The target is the inhibitor I9 domain of proprotein convertase subtilisin/kexin type 9 from Pan paniscus.

Target sequence: TYVVVLKEETHLSQSERTARRLQAQAAHRGYLTKILHVFHGLLPGFLVKMSGDLLELALKLPHVDYIEEDSSV

Starting antibody Fv, numbered sequentially along each chain: VH: EVQLVQSGAEVKKPGSSVKVSCKASGGTSDRYAYSWVRQAPGQGLEWMGVIYLIDDLTNYAQKFQGRVTITADESTSTAYMELSSLRSEDTAVYYCARGLISGPALESWGQGTLVTVSS VL: NFMLTQPHSVSESPGKTVTISCTRSSGDIGIFFVQWYQQRPGSAPTTVIYEGDKRPSGVPDRFSGSIDSSSNSASLTISGLKTEDEADYYCQSEDDDGYISVFGGGTKLTVL

Backbone model:
């Protein structure tokens, strides 16, 4: 499980679109993903259950600042 | 299943403005985004801009920045596009299109509104 | 900013297969969404492919989409070509930030 943190100025609509882009790109590559939560408020981003193989893909998505692993994976 | 119904054709003089409406007959919600796309006679599709209802974020193509304003009224399920400082080259059919904010697809399209700009 | 380049026209006989290309000038096409729209003369466009390879409900499975990262291009393939498929076809994608959308120049498909 990973926390994908987006740049501070990212609007909620763009957070949701970025999460969907990750899911679509992952599915195209044969990977399963689950968006667990899309954050509202001061820290834009989303929580995703996915393989670590997708980290390079996720870092290339628009608005992504950094990604942290939730160690409970 | 949803129909996007646009306002009727308009004839405008250079220098004026036009405002085209787009009503979603089945209603709308903050999960939708509305885009405007135009097509000059014999030409291809040209993206103008979008509004996202959840946060009212608007994005415009650079070509139209400063001349286009896209708005929406969720209570009437209607999106609007206003284009100012009209020129003859703005003569086109103007389409509204709708999709979910989470996806890039324009799932439903309006019938188009012909705007003719002539002196 | 980027461009999507399509062939101006393609033609093929009924029953055959045609492929329409859409090449992205910059940015990795594999990261961005690609949609395909069909427009018959005098009509509004309709979506035939979204997110690279997905079909909306009601679009026949003879329409398919694909992405080729090596050529930075997308393709729309129509098999079992029918005369009703004669139309203009546009690809569409988004800029790096996902703020701006761009259409390709369009391809006129003639079914001979």

All structures and changes in binding here are computed predictions, not measurements.

Substituting heavy-chain Arg31 to His and Leu57 to Ser leaves predicted binding about as it is. His31 gives up a salt bridge with target Glu16. Ser57 still rests against target His11 but trades packing on Gln14 for a hydrogen bond to Ser13, which may offset the losses. The starting design remains the incumbent.

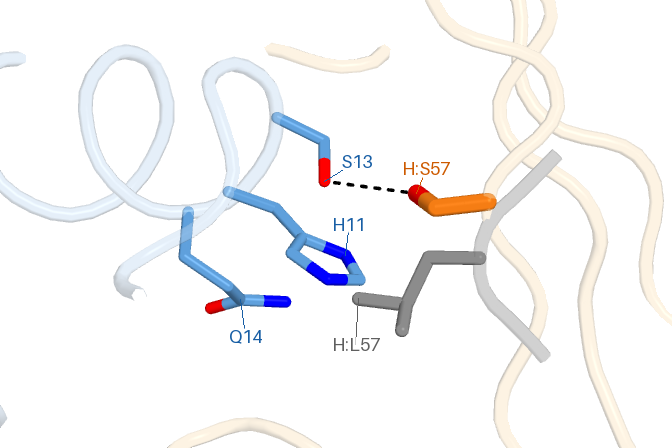
Heavy-chain Leu57 to Ser, with the old side chain gray, the new one orange, and target His11, Ser13 and Gln14 blue. These views use one predicted model apiece and draw its polar contacts as dashes; a bond that most other predictions lack is treated as absent in the text.

With heavy-chain Tyr52 to Phe and Ile101 to Val, plus light-chain Phe33 to Leu and Gly98 to Ser, modelled binding holds steady. Lacking the hydroxyl, heavy-chain Phe52 loses a hydrogen bond to target Arg17, while Val101 adds packing on target Ser13 and Glu16. Light-chain Leu33 lets go of target Arg21, and Ser98 makes no lasting contact. Nothing is kept.

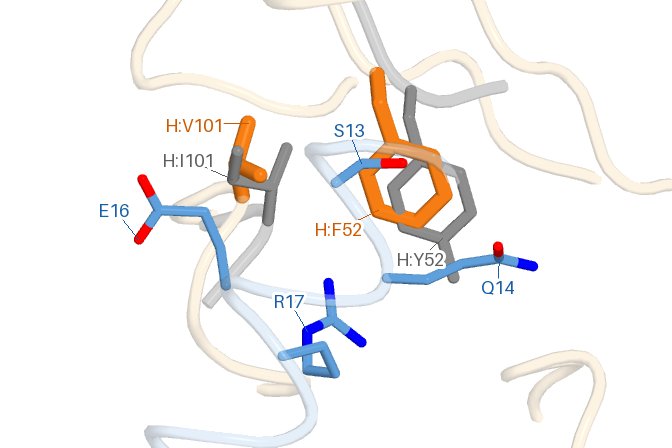
Heavy-chain Tyr52 to Phe and Ile101 to Val, with target Ser13, Glu16 and Arg17.

Heavy-chain Ile101 to Gln, with light-chain Glu51 to Trp, Asp96 to Ile and Gly98 to Tyr, makes for a worse predicted binder. Both new aromatic rings find packing, and heavy-chain Gln101 hydrogen-bonds to target Glu16. However, light-chain position 51 loses its salt bridge with target Arg20. Removing two acids near an arginine-rich helix may outweigh the added contact.

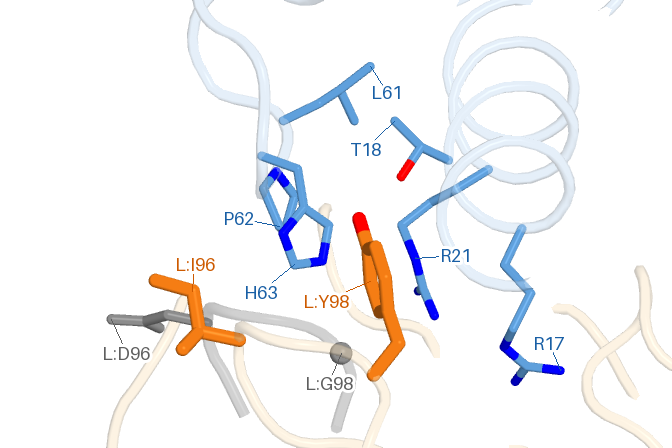
Light-chain Gly98 to Tyr and Asp96 to Ile, with target Thr18, Arg21, Pro62 and His63.

The mutant carrying heavy-chain Tyr52 to Gly and Ile54 to Phe is predicted to underperform the incumbent. Glycine cannot replace the tyrosine's packing on target Ser13 and Arg17 or its hydrogen bond to Arg17. The phenylalanine keeps target Leu12 but loses Ser13, so this end of the helix is probably less well supported.

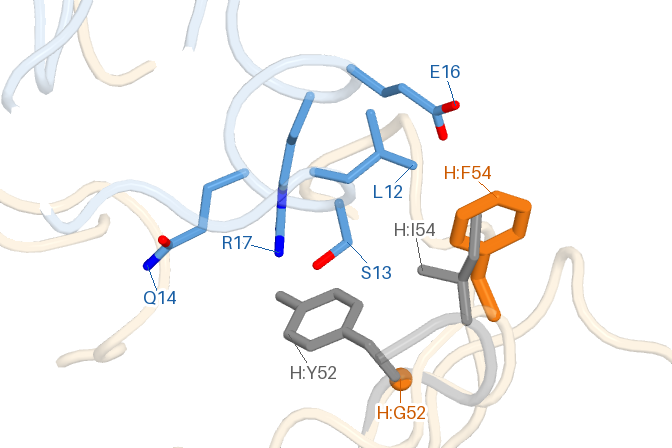
Heavy-chain Tyr52 to Gly and Ile54 to Phe, with target Leu12, Ser13 and Arg17.

Heavy-chain Leu57 to Asn with light-chain Glu94 to Tyr computes as far worse than the incumbent. The mutant cannot be placed reliably, so its contacts are unknown. In the incumbent, the leucine packs on target His11 and Gln14, and the glutamate pairs with target Arg17 and Arg21. Losing that charge is a plausible cause.

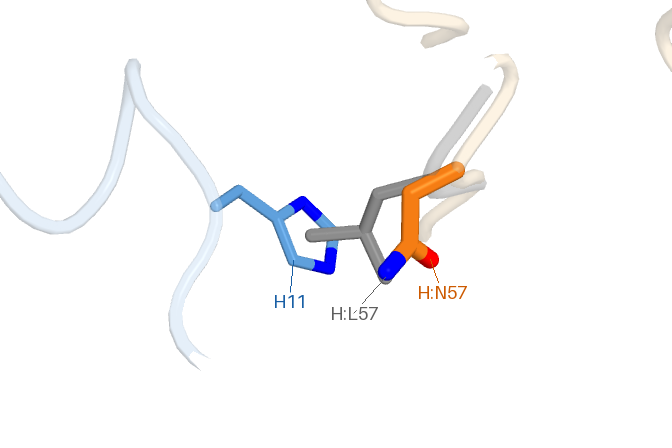
Heavy-chain Leu57 to Asn, with target His11 and the old binder overlaid on the new pose.

Once heavy-chain Ile101 to His and light-chain Gly30 to His, Phe33 to Leu and Glu51 to Trp are made, the antibody is expected to grip more loosely. No dependable binding geometry emerges. Tryptophan again removes the acid that pairs with target Arg20, though any of the four substitutions could contribute.

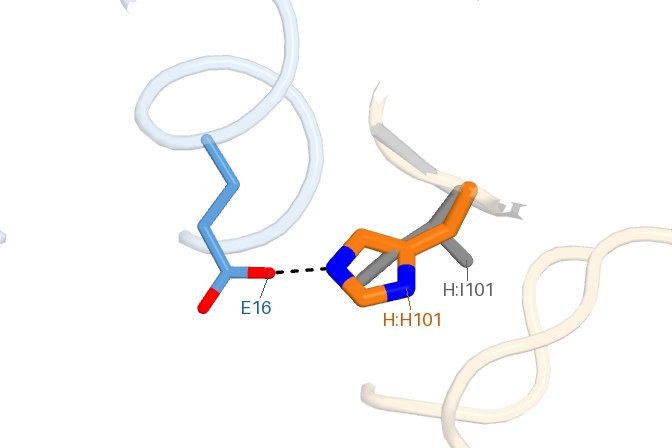
Heavy-chain Ile101 to His, with target Glu16.

Substituting heavy-chain Asp55 to His and light-chain Asp97 to Ser weakens predicted binding. The serine preserves a backbone hydrogen bond to target His63. The histidine lies against target His11 and Leu12 but forfeits the aspartate's hydrogen bonds to Ser13, and neighbouring heavy-chain Ile54 loses its packing. The heavy-chain change therefore seems the likelier cause.

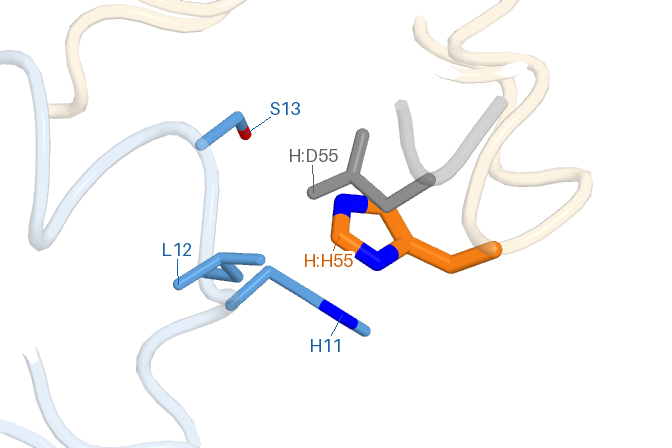
Heavy-chain Asp55 to His, with target His11, Leu12 and Ser13.

With light-chain Phe33 to Tyr and Glu94 to Arg, modelled binding deteriorates sharply. The placement is too uncertain to give contacts, but a positive charge now replaces the partner of target Arg17 and Arg21, which would probably repel them. Both mutants lacking light-chain Glu94 fare very badly, suggesting that it is an anchor, although neither isolates it.

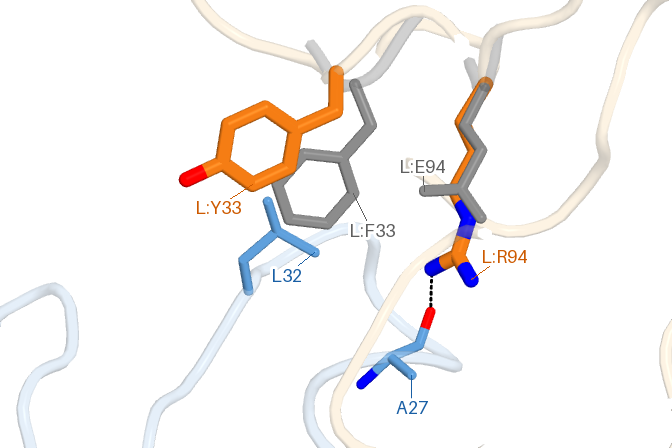
Light-chain Phe33 to Tyr and Glu94 to Arg, with target Ala27 and Leu32 and the old binder overlaid on the new pose.

Heavy-chain Ser102 to Glu with light-chain Asp96 to Ile probably makes for a worse binder in the prediction. The glutamate packs on target Arg20, as the serine does, but forms no salt bridge and also meets target Glu16, where like charges may repel. The isoleucine only grazes target Pro62. The starting design is still the incumbent.

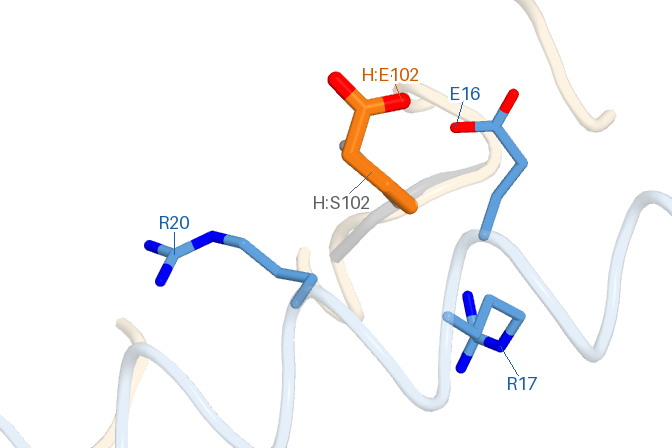
Heavy-chain Ser102 to Glu, with target Glu16, Arg17 and Arg20.

The mutant carrying light-chain Gly30 to Ile and Ile31 to Asp is predicted to outperform the incumbent. Ile30 loses a backbone hydrogen bond to target Gln25. Asp31 keeps its own, packs on that glutamine and adds a salt bridge with target Arg29. Pairing another arginine with an acid may explain the gain. Both substitutions are carried forward.

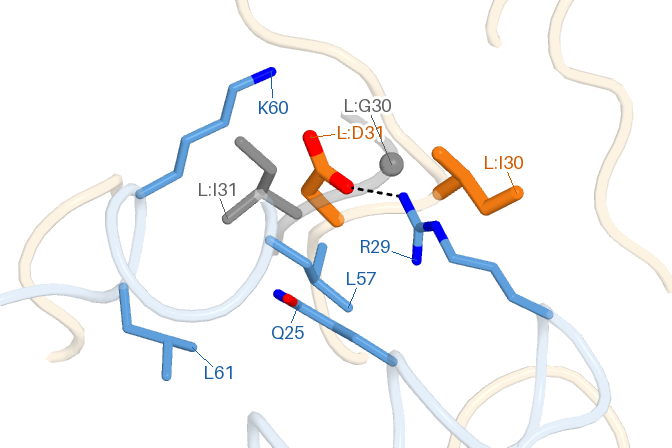
Light-chain Gly30 to Ile and Ile31 to Asp, with target Gln25, Arg29 and Lys60.

Heavy-chain Leu57 to Asn with light-chain Tyr99 to Lys computes as slightly worse than the new incumbent. The asparagine exchanges packing on target Gln14 for a hydrogen bond to Ser13, much like the serine tolerated earlier. The lysine only brushes target Gln14 and His63, so the missing aromatic packing may be the cost.

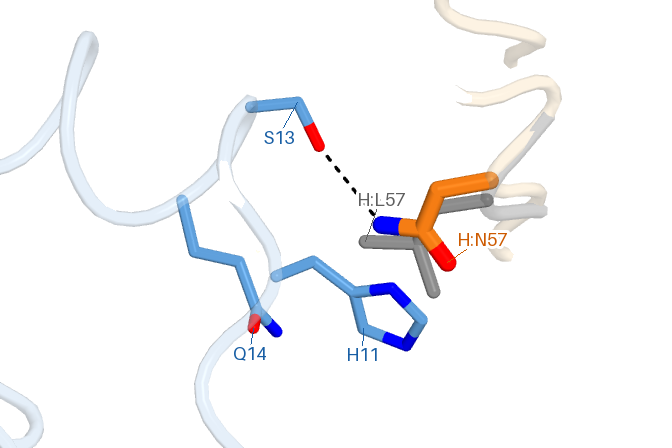
Heavy-chain Leu57 to Asn, with target His11, Ser13 and Gln14.

Once heavy-chain Leu57 to Tyr and light-chain Asp31 to Ile are made, the antibody is expected to grip about as tightly as the incumbent. The salt bridge with target Arg29 disappears, while the tyrosine keeps the leucine's packing and hydrogen-bonds to target Gln14. These changes may cancel, or the bridge may matter less than it seems. The incumbent stays.

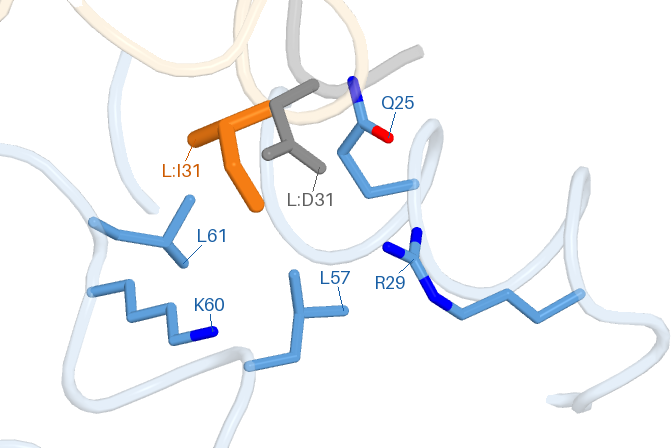
Light-chain Asp31 to Ile, with target Gln25, Arg29 and Lys60.

Substituting heavy-chain Tyr52 to Thr and light-chain Phe33 to Glu slightly weakens predicted binding. The threonine hydrogen-bonds to target Ser13 but no longer reaches Arg17. The glutamate gains a salt bridge with target Arg20 and loses packing on Arg21. The extra charge pair apparently does not make up for the two missing rings.

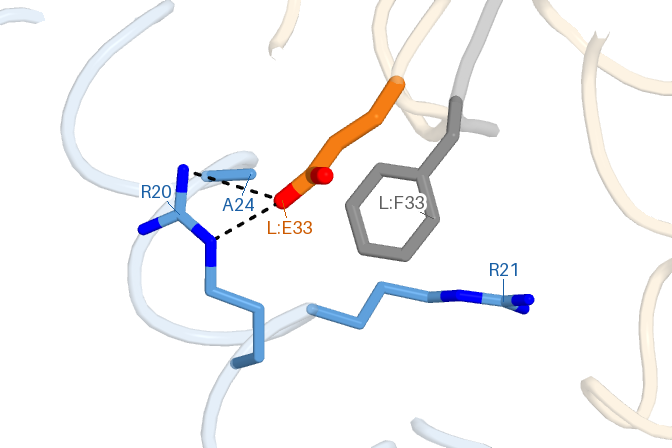
Light-chain Phe33 to Glu, with target Arg20, Arg21 and Ala24.

With heavy-chain Ile101 to Val and light-chain Phe33 to Leu, modelled binding improves, and both are kept. The valine packs on target Ser13 instead of Glu16 and retains the backbone hydrogen bond to Arg17. The leucine keeps target Ala24 but leaves Arg20 and Arg21. These contacts do not readily explain the gain. The same pair appears in the second mutant without net benefit, so its effect may depend on the accompanying residues.

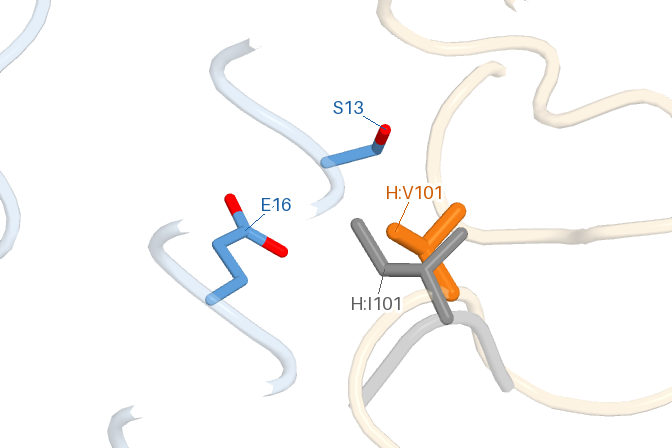
Heavy-chain Ile101 to Val, with target Ser13 and Glu16.

Heavy-chain Gly103 to Leu, with light-chain Phe32 to Asn, Asp53 to Asn and Lys54 to Asn, makes for a better predicted binder. The leucine keeps a backbone hydrogen bond to target Arg17 and adds packing on Arg20. Light-chain Asn32 replaces packing on target Arg21 with a hydrogen bond, Asn53 reaches target His28, and Asn54 removes a positive charge near target Arg20. Light-chain Asp31 also gains a salt bridge with target Lys60. All four substitutions are kept, though their contributions cannot be separated.

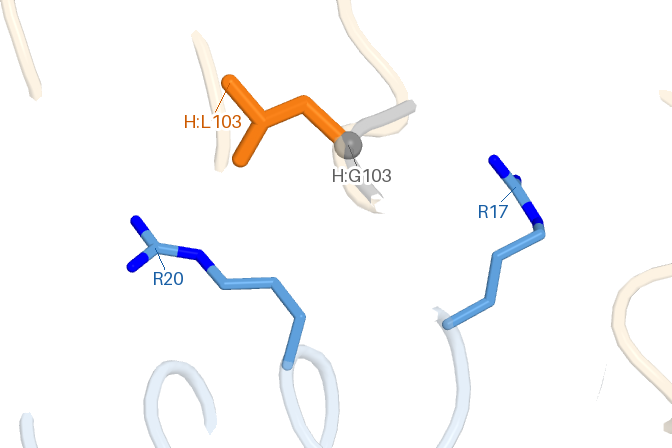
Heavy-chain Gly103 to Leu, with target Arg17 and Arg20.

This mutant is the best overall, with a confidently modelled interface and far better predicted binding than the start.

Final sequence: VH: EVQLVQSGAEVKKPGSSVKVSCKASGGTSDRYAYSWVRQAPGQGLEWMGVIYLIDDLTNYAQKFQGRVTITADESTSTAYMELSSLRSEDTAVYYCARGLVSLPALESWGQGTLVTVSS VL: NFMLTQPHSVSESPGKTVTISCTRSSGDIIDNLVQWYQQRPGSAPTTVIYEGNNRPSGVPDRFSGSIDSSSNSASLTISGLKTEDEADYYCQSEDDDGYISVFGGGTKLTVL

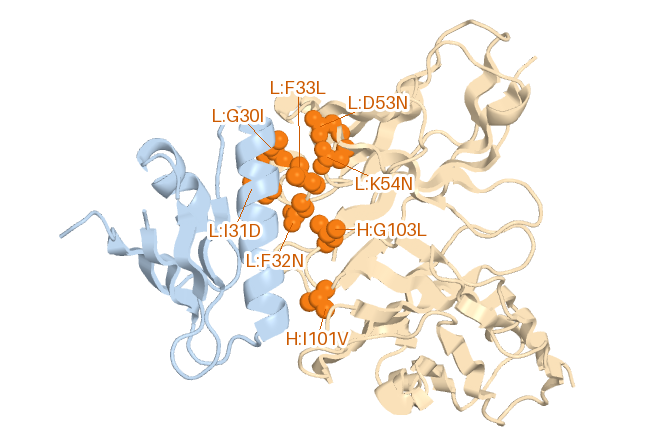
The whole final complex, with the target pale blue, the antibody pale orange, and side chains that differ from the start as orange spheres.

The predictions favor acids placed directly opposite this target's basic residues: light-chain Glu94 facing target Arg17 and Arg21, light-chain Glu51 facing Arg20 and, less certainly, light-chain Asp31 facing Arg29 and Lys60. Around target Leu12, Ser13 and Arg17, they favor an aromatic ring at heavy-chain 52, aliphatic packing at 54 and a hydrogen-bonding aspartate at 55. Light-chain Tyr99 appears to suit target Gln14 and His63, while heavy-chain 57 seems more tolerant.

The improving combinations put valine and leucine at heavy-chain 101 and 103, whose backbones hold target Arg17, along with aliphatic residues at light-chain 30 and 33 and neutral asparagines at light-chain 32, 53 and 54. Because every mutant carries several substitutions, these preferences are inferences. The predictions disfavor trading the salt-bridging glutamates for bulky rings, putting positive charge beside the target's arginines, removing the ring at heavy-chain 52 and, probably, setting an acid next to target Glu16.